# Reading a Helical Binder Against a TonB C-Terminal Domain

## The surface the binder covers

The target is a TonB C-terminal domain-containing protein from Bacteroides. The covered surface centers on a helix whose M54, S55, E56, M58 and Q59 face the binder. Beside it, strand residues R79, I81, F133, P136 and Q138 form a second strip, with R140 at its edge. A loop carrying V44, E45, N46 and M47 closes the far side. The surface is therefore greasy in the middle, acidic near E45, E49 and E56, and basic near R79 and R140.

Target sequence: MDDNANVAETTLASSEDTGGKVEVKYIASTVEEEPEEQVIFEVVENMPEFPGGMSELMQYFSKNIKYPTIAQENGTQGRVIVQFVVNRDGSIVDPVVVRSIDPYLDREALRVIMAMPKWKPGMQRGKSVRVKFTVPVQFRLQ

The binder is an 80-residue minibinder that meets this surface with its helices 2 and 3. This first design is the template, and each mutant is compared with the best design so far.

Starting binder sequence: NEPTEAEKEAKFQEFLALLKKLLKVIADIAKKKATDEEFLDNWKKLDKVAAENKRARNVYNHIQVKLVFLYYDAKDIAAQ

In silico complex, binder last:
Amino acid sequence: MDDNANVAETTLASSEDTGGKVEVKYIASTVEEEPEEQVIFEVVENMPEFPGGMSELMQYFSKNIKYPTIAQENGTQGRVIVQFVVNRDGSIVDPVVVRSIDPYLDREALRVIMAMPKWKPGMQRGKSVRVKFTVPVQFRLQ
Amino acid sequence: NEPTEAEKEAKFQEFLALLKKLLKVIADIAKKKATDEEFLDNWKKLDKVAAENKRARNVYNHIQVKLVFLYYDAKDIAAQ
């Protein structure tokens, strides 16, 4: 566990009462050599970045989510968690719903993820690499 | 133009202060005492400082998504 991860965990725990400590698993696989085109990283020196950063990604979701009418009528809400790969060229591929709510919300989450502009690709040892990224897509009714 | 070790440390402490500020804004959102705009503005400041310091960037890489979850939790609490 590197010192930066420990600082992050301490800062989060001391500032918020979430009913438990959030633990982030770290994969040290980046210290071993693999063919770069086949390797998918989770944490790299420079993580891939939505244009303008995470704040712009959250605004993108706010502006572009179209609440499915059926889900709205049924009162269905929650967080769809989507995992995808940011390719070496920044393209978004292989989206997978890893935490489902219902088919209508899941489909909309996948649509919004695939509609994103290209990201800045992740960088490791000076080279663009493929990085797996996981984000929550929030559906909240007024 | 490489920053000195003192400058690197100062930037990292700035990052930690902004992180603590952002966490306080999140807590205030749960209490309906802060706005989504305040959250996003403070996040942009954090993101900018994280880009300027390697140590801060590494911490930021590990916590970005956790911050999104905390914000969403705060919004859920405020809606209760």

Structures and binding effects alike are computed by a prediction model; they are plausible estimates, not measurements.

## Helix 2 beside S55 and E56

Problem: The template's K44, on helix 2, lies against target S55 and forms a salt bridge with E56. K75, on helix 3, sits near R140, a like charge. What happens with K to L at position 44 and K to N at position 75?

Solution: Predicted affinity falls sharply, and the template stays. The model gives no dependable pose, so new contacts cannot be read. Leucine has no charge to offer E56, a likely part of the loss, though the two mutations are not separated.

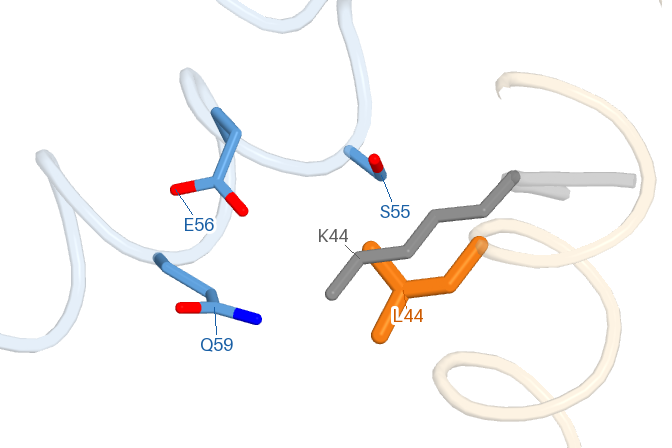
Close-up of K to L at position 44, with the old side chain gray, the new one orange and target residues S55, E56 and Q59 blue. Dashes in these pictures mark polar contacts in a single prediction; the text follows the consensus of the predictions, so the two can differ.

Problem: Now position 44 changes from K to V, while Y to H is made at position 60 on helix 3, where the tyrosine only grazes M54. How does a smaller greasy residue fare beside E56?

Solution: This mutant is a far poorer predicted binder, so the template is kept. Again no reliable pose emerges. Valine, like leucine, cannot pair with E56, which may explain part of the drop; the share due to H60 is unknown.

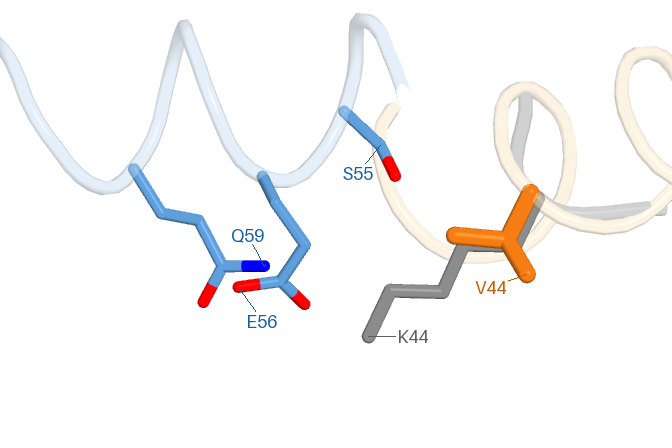
K to V at position 44 laid onto the earlier design's pose, near target residues S55, E56 and Q59.

Problem: L40 on helix 2 touches S55 and Q59, while D47, further along, places its negative charge close to the target's E49. The mutations are L to F at position 40 and D to E at position 47. What do a larger ring and a longer acid do here?

Solution: The mutant comes out ahead in the prediction and becomes the template. F40 keeps both contacts and adds M58. E47 now lies against G53, and its side chain hydrogen-bonds to S55 and to the backbone of M54. The pose shifts, and Y72 gains a side-chain hydrogen bond to the backbone of P136. Greater size and reach probably help, but the credit is shared.

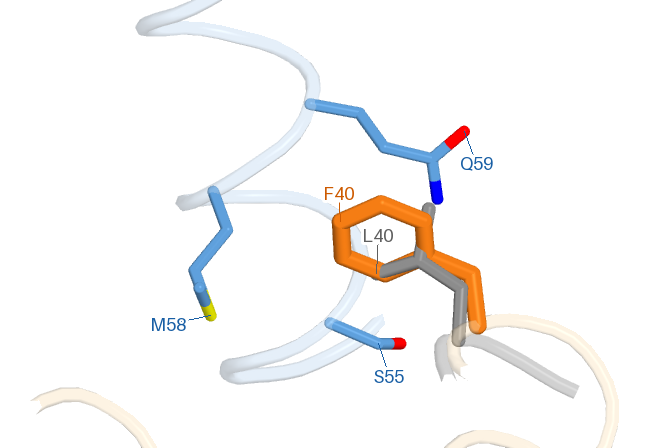
Close-up of L to F at position 40 with target residues S55, M58 and Q59.

Problem: K44 still contacts S55 and pairs with E56, and Q64 on helix 3 rests against M54. Can K to Q at position 44 and Q to T at position 64 preserve this?

Solution: They are predicted to destabilize the complex strongly, and the template stands. Q44 only skims G52, S55 and E56, while T64 still meets M54. V65 loses F133 and V68 loses M54. Glutamine is polar but uncharged, so the missing salt bridge is a reasonable suspect.

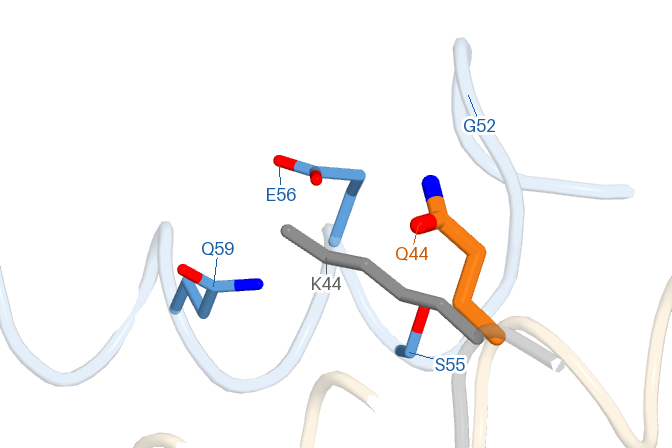
Close-up of K to Q at position 44 with target residues G52, S55, E56 and Q59.

## The tyrosine at P136 and the acid near M54

Problem: F39 on helix 2 lies against M58. Y72 on helix 3 touches M58, R79, P136 and Q138; its side chain hydrogen-bonds to the backbone of P136, and its own backbone bonds to R140. What follows from F to Y at position 39 and Y to W at position 72?

Solution: Predicted affinity drops a long way, leaving the template in place. With no trustworthy pose, the contacts cannot say which mutation matters more. Tryptophan is bulkier than tyrosine, so crowding at position 72 is possible.

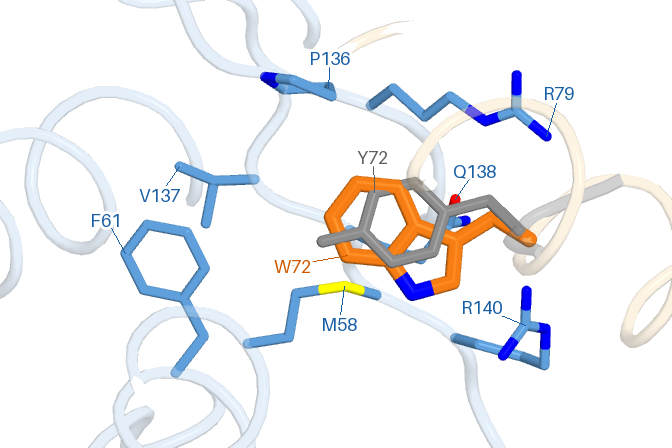
Y to W at position 72 laid onto the earlier design's pose, with target residues M58, F61, R79, P136, V137, Q138 and R140.

Problem: E47 touches G53 and hydrogen-bonds to S55 and the backbone of M54. On helix 3, D76 forms salt bridges with R79 and R140. What if E becomes S at position 47 and D becomes W at position 76?

Solution: The mutant falls far behind in the prediction, and the template is retained. No pose is dependable here either. Serine is shorter than glutamate, and tryptophan cannot supply a negative charge to the arginines; either change could contribute.

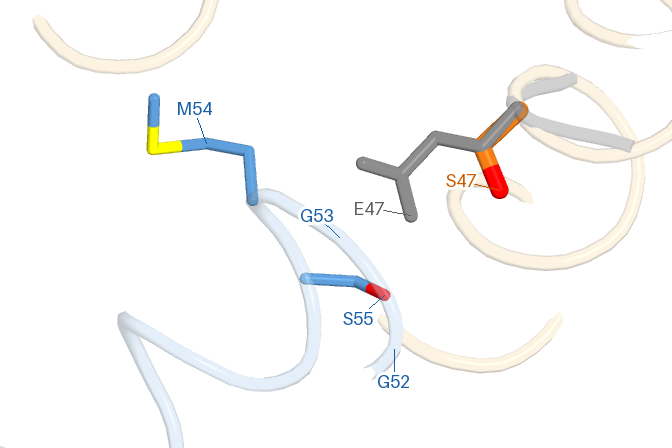
E to S at position 47 laid onto the earlier design's pose, near target residues G52, G53, M54 and S55.

Problem: Consider E to K at position 47, reversing the charge that sits by G53, M54 and S55, with Y to L at position 72, removing the ring near M58, R79, P136 and Q138. Does lysine find a use for the nearby E49?

Solution: It does, yet binding is predicted to diminish greatly and the template remains. K47 forms a salt bridge with E49, while L72 keeps R79, P136 and Q138 but loses M58 and both hydrogen bonds. The pose shifts, W43 loses M58, and K44 loses its bridge to E56. One new charge pair probably does not repay those losses.

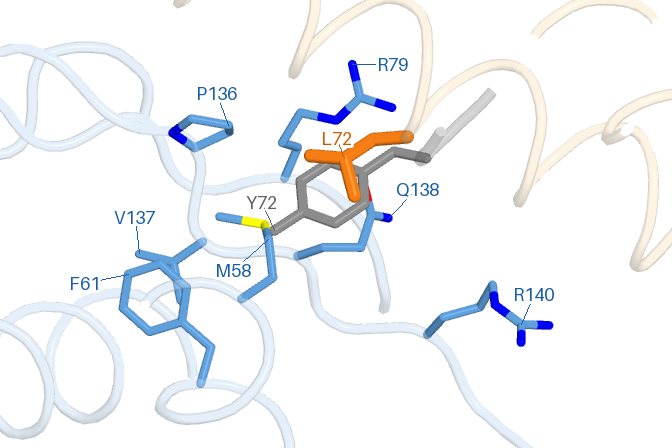
Close-up of Y to L at position 72 with target residues M58, F61, R79, P136, V137, Q138 and R140.

## The greasy center around M54, M58 and P136

Problem: V68, in the middle of helix 3, touches M54, M58 and P136; its neighbor F69 covers R79, I81 and P136. What do V to Y at position 68 and F to Q at position 69 bring?

Solution: They make a much poorer predicted binder, so the template holds. Y68 actually gains contacts, reaching F61 and V135 and hydrogen-bonding to the backbone of P136. Q69 keeps P136 but loses I81, and Q64 and Y72 each lose contacts. Bulk at position 68 may disturb its surroundings, though Q69 could share the blame.

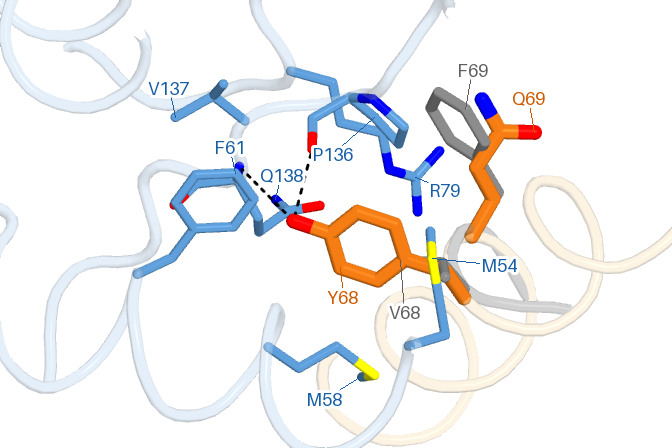
V to Y at position 68 and F to Q at position 69, with the old binder laid onto the new pose, near target residues M54, M58, F61, R79, P136, V137 and Q138.

Problem: The same V to Y at position 68 is now paired with Q to F at position 64, where the glutamine rests on M54. Would two aromatic rings suit this greasy patch?

Solution: The complex is predicted to be strongly destabilized, and the template is unchanged. The model offers no reliable pose to inspect. Two large rings close together may simply be too much bulk, but neither mutation is tested alone.

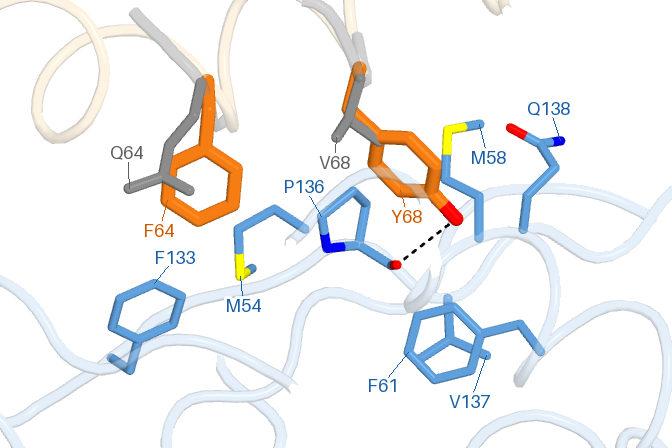
Close-up of V to Y at position 68 and Q to F at position 64 with target residues M54, M58, F61, F133, P136, V137 and Q138.

## From the arginine edge to the acidic loop

Problem: Y to F at position 72 removes only the hydroxyl from the ring beside M58, R79, P136 and Q138. K to D at position 75 swaps a lysine that just grazes R140 for an acid. Does the new charge offset the lost polar group?

Solution: Not in the prediction: this mutant comes out plainly behind, and the template continues. D75 gains a salt bridge with R140, and D76 a hydrogen bond to Q138. F72 keeps most of its contacts but loses M58 and the side-chain bond to P136's backbone. That lost bond is one possible reason.

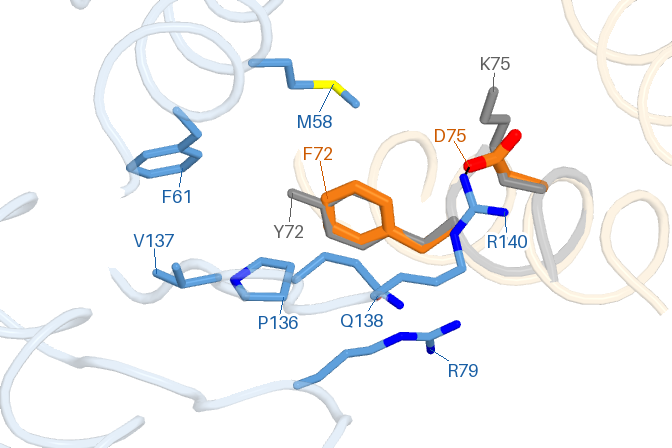
Close-up of Y to F at position 72 and K to D at position 75 with target residues M58, F61, R79, P136, V137, Q138 and R140.

Problem: R57, at the start of helix 3, hydrogen-bonds to N46, and D73 forms a salt bridge with R79. The mutations are R to W at position 57 and D to Q at position 73. What survives?

Solution: W57 still bonds to N46, but predicted affinity collapses and the template stays. Q73 only skims R79, and Y72 loses its side-chain bond to P136's backbone. Glutamine has no charge to pair with R79, a likely factor; the removal of positive charge at position 57 may be another.

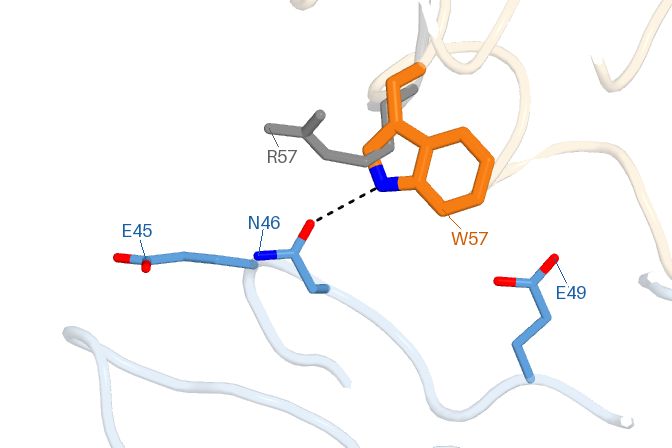
Close-up of R to W at position 57 with target residues E45, N46 and E49.

Problem: Once more E47, with its contacts at G53, M54 and S55, becomes K. This time the partner is Y to F at position 60, beside M54. Does a different partner change the result?

Solution: No, the mutant is again a far weaker predicted binder, and the template is kept. K47 hardly reaches E49, F60 has no lasting contact, and the pose shifts. F40 gains M54, but W43 loses M58 and K44 loses E56. Lysine cannot replace glutamate's bonds at M54 and S55, which fits the fall.

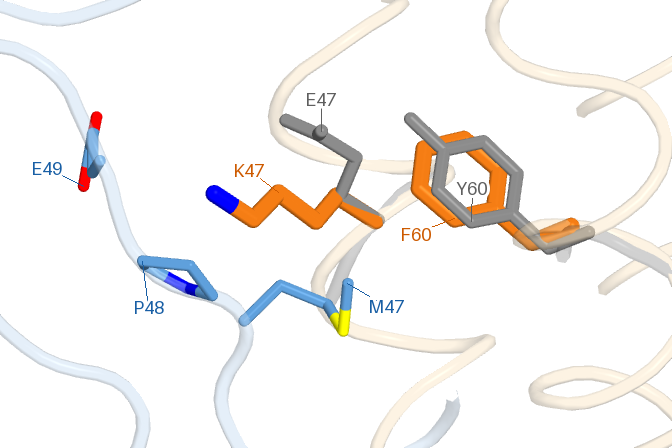
E to K at position 47 and Y to F at position 60, with the old binder laid onto the new pose, near target residues M47, P48 and E49.

## Ring and side-chain size along the shared patch

Problem: W43 on helix 2 covers M54, S55 and M58, and V68 on helix 3 meets M54, M58 and P136. What if W shrinks to F at position 43 while V lengthens to M at position 68?

Solution: Binding is predicted to improve, and this mutant becomes the template. Both new residues keep the same target partners, while Y72 loses R79 and its side-chain bond to P136's backbone. The contacts do not explain the gain. A smaller ring beside a longer, flexible chain may fill the patch better.

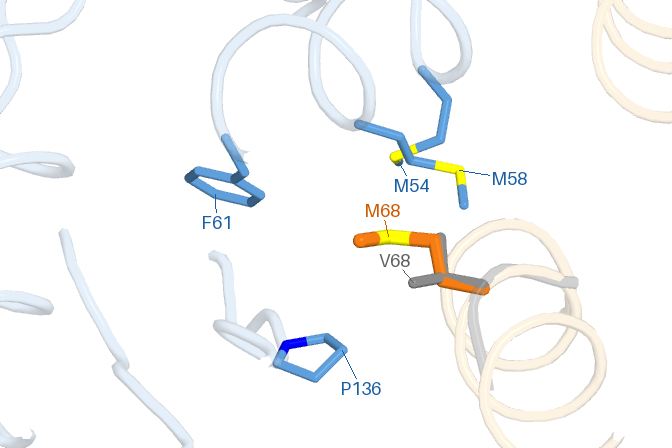
Close-up of V to M at position 68 with target residues M54, M58, F61 and P136.

Problem: F39 touches M58, and F69 covers R79, I81 and P136. The pair is F to L at position 39 and F to E at position 69. Can an acid stand where a ring has been?

Solution: In the prediction it can: the mutant is a better binder and is the new template. Yet L39 merely grazes M58, E69 retains only P136, and contacts from F43, E47 and Y72 thin out. The contacts leave the gain unexplained; a negative charge in the neighborhood of R79 may help.

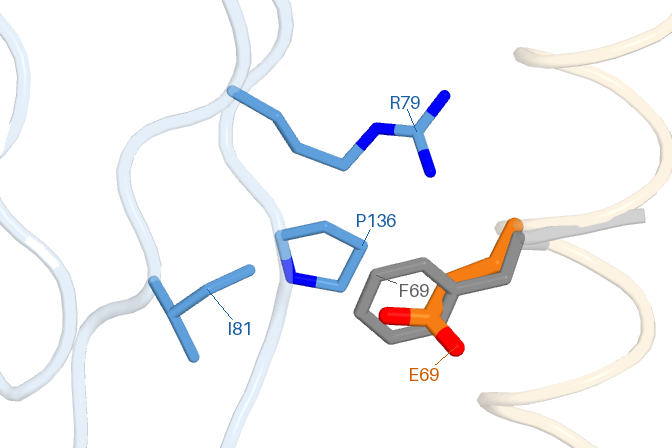
Close-up of F to E at position 69 with target residues R79, I81 and P136.

## Helix 2 revisited, from M47 to M58

Problem: E47 now touches G53 and M54, and its side chain bonds to M54's backbone; Y60 still grazes M54. What do E to M at position 47 and Y to F at position 60 change?

Solution: Predicted affinity falls steeply, so the template remains. Neither new residue holds a lasting contact. The pose shifts, K44 loses S55 and E56, and R57 loses N46, despite gains for Q64, V65 and E69. Methionine has similar length but lacks the acid's polar group, probably a real cost.

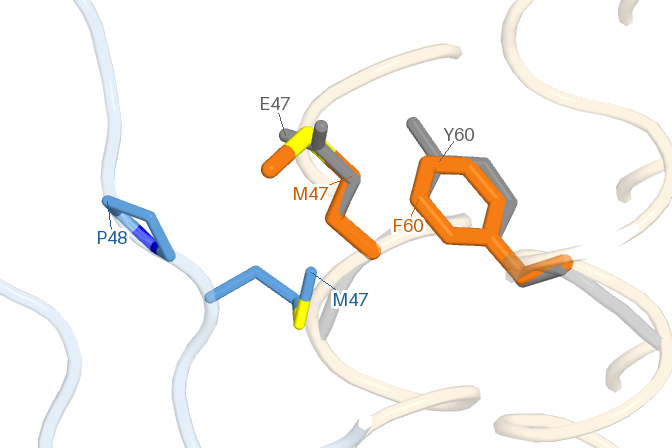
E to M at position 47 and Y to F at position 60, with the old binder laid onto the new pose, near target residues M47 and P48.

Problem: L39 lightly touches M58, and Y60 does the same to M54. Is either contact sensitive to L to I at position 39 and Y to L at position 60?

Solution: The mutant comes out behind, clearly though not drastically, and the template stands. Both light contacts vanish, F40 loses S55, and R57 loses its side-chain bond to E45's backbone. Isoleucine's different shape may matter, but the pair cannot be untangled.

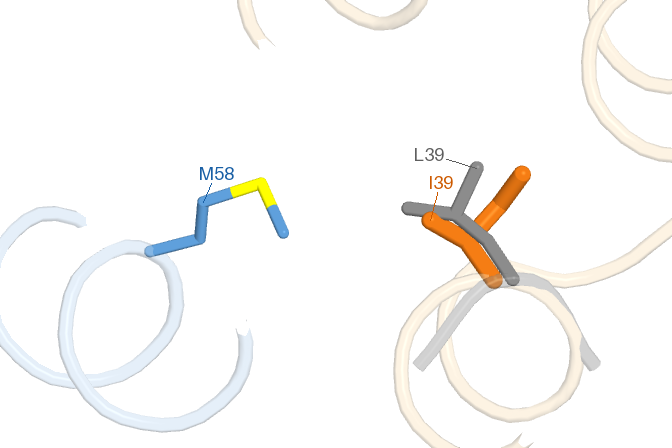
Close-up of L to I at position 39 with target residue M58.

Problem: L to D at position 39 puts a charge beside M58, and E to R at position 47 reverses one beside M54. Does arginine's reach toward the acidic loop help?

Solution: The prediction says otherwise: binding diminishes severely, and the template is kept. R47 grazes V43, V44, E45 and M47, D39 has no lasting contact, and the whole pose differs. A charge at position 39 suits greasy M58 poorly, and R47 gives up glutamate's bond to M54.

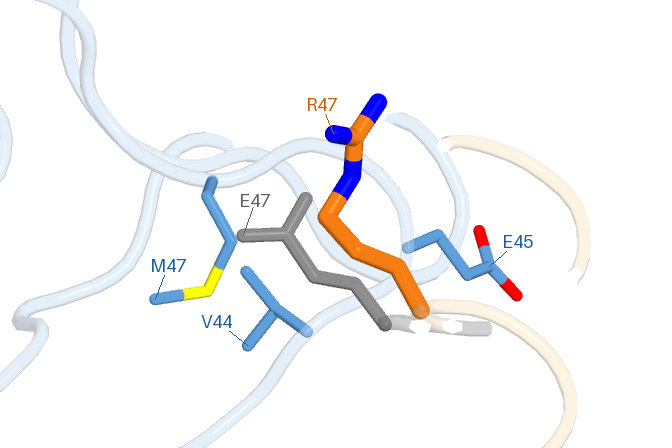
E to R at position 47, with the old binder laid onto the new pose, near target residues V44, E45 and M47.

Problem: F40 lies against S55, M58 and Q59, and F43 against M54 and M58. F to Y at position 40 adds a hydroxyl; F to A at position 43 removes a ring. How much does the patch notice?

Solution: Predicted affinity falls plainly, and the template stays. Y40 keeps M58 and Q59, while A43 only skims M54 and S55. L39, V65 and L67 pick up contacts without making up the difference. The loss of bulk at position 43 is a likely cause.

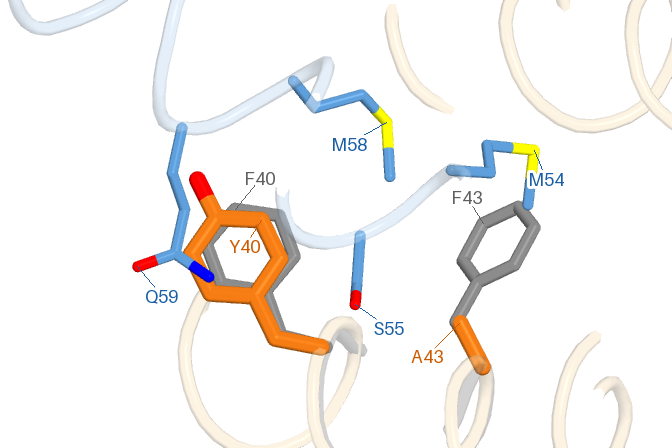
Close-up of F to Y at position 40 and F to A at position 43 with target residues M54, S55, M58 and Q59.

Problem: F to Y at position 40 returns, now with M to I at position 68, where the methionine touches M54, M58, F61 and P136. What does this pairing reveal?

Solution: The mutant is predicted to bind about as well as the template, which is not replaced. Y40 keeps all three contacts; I68 loses F61 and P136, while L39 gains M58 and Y72 gains R79. These shifts may balance, suggesting that the hydroxyl at position 40 is tolerated.

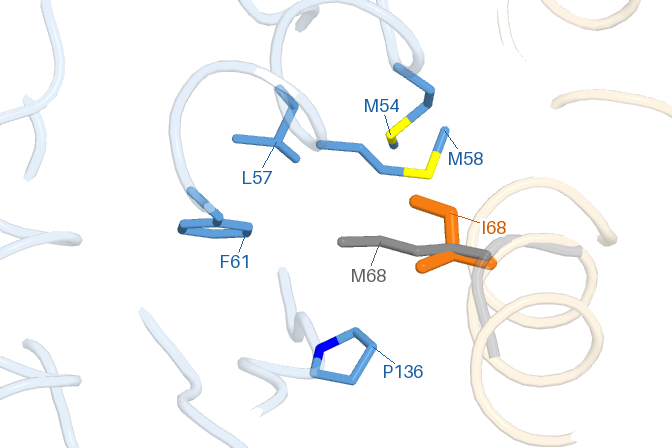
Close-up of M to I at position 68 with target residues M54, L57, M58, F61 and P136.

## What this target wants from a binder

The best design is the template from the mutant with L39 and E69. It also carries F40, F43, E47 and M68, and its predicted binding is far stronger than the starting design's.

Final binder sequence: NEPTEAEKEAKFQEFLALLKKLLKVIADIAKKKATDEELFDNFKKLEKVAAENKRARNVYNHIQVKLMELYYDAKDIAAQ

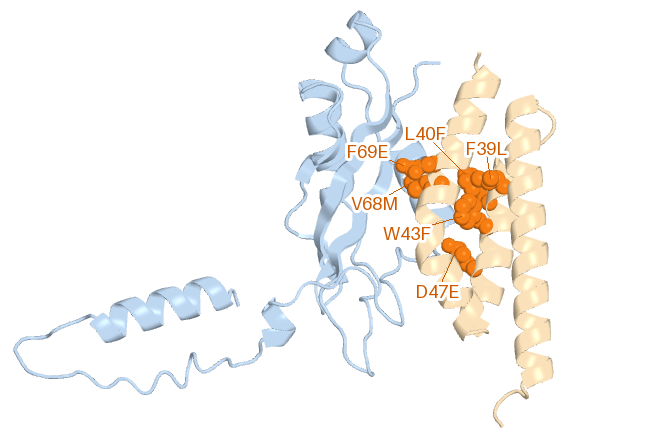
The whole final complex, with the target pale blue, the binder pale orange and the side chains that differ from the start as orange spheres.

The predictions favor a greasy center flanked by well-placed charges. Against M54, M58 and P136, they favor phenylalanine at position 43 and a flexible, medium-sized side chain at position 68. Isoleucine at 68 looks tolerable, whereas both mutants with tyrosine there fall sharply, always with a partner mutation. Position 40 suits an aromatic ring, and position 39 favors leucine over the isoleucine or aspartate tried, again in pairs.

Charge matters most clearly on helix 2. Every mutant that replaces K44, whether with leucine, valine or glutamine, falls far behind, consistent with a need for positive charge facing E56. Every mutant that replaces E47 with serine, lysine, methionine or arginine does too, even when a new contact with the acidic loop appears. An acid long enough to reach M54 is the favored choice.

On helix 3, D73 and D76 face R79 and R140, and the predictions favor keeping them acidic, though each is tested only once and with a partner. Glutamate at 69 belongs to a winning pair, but its own share is unknown. Tyrosine is the safest choice at 72: tryptophan, leucine and phenylalanine all appear in weaker mutants. Its bond to P136's backbone is not essential, since the best design lacks it. Y60 touches little, yet every mutant that changes it falls, so leaving it alone is the cautious course.

What to avoid, then, is losing the charge at 44, losing or reversing it at 47, crowding position 68 with a large ring, and stripping the bulk from position 43. New contacts alone are a poor guide: several mutants gain a salt bridge or a hydrogen bond and still fall behind in the prediction.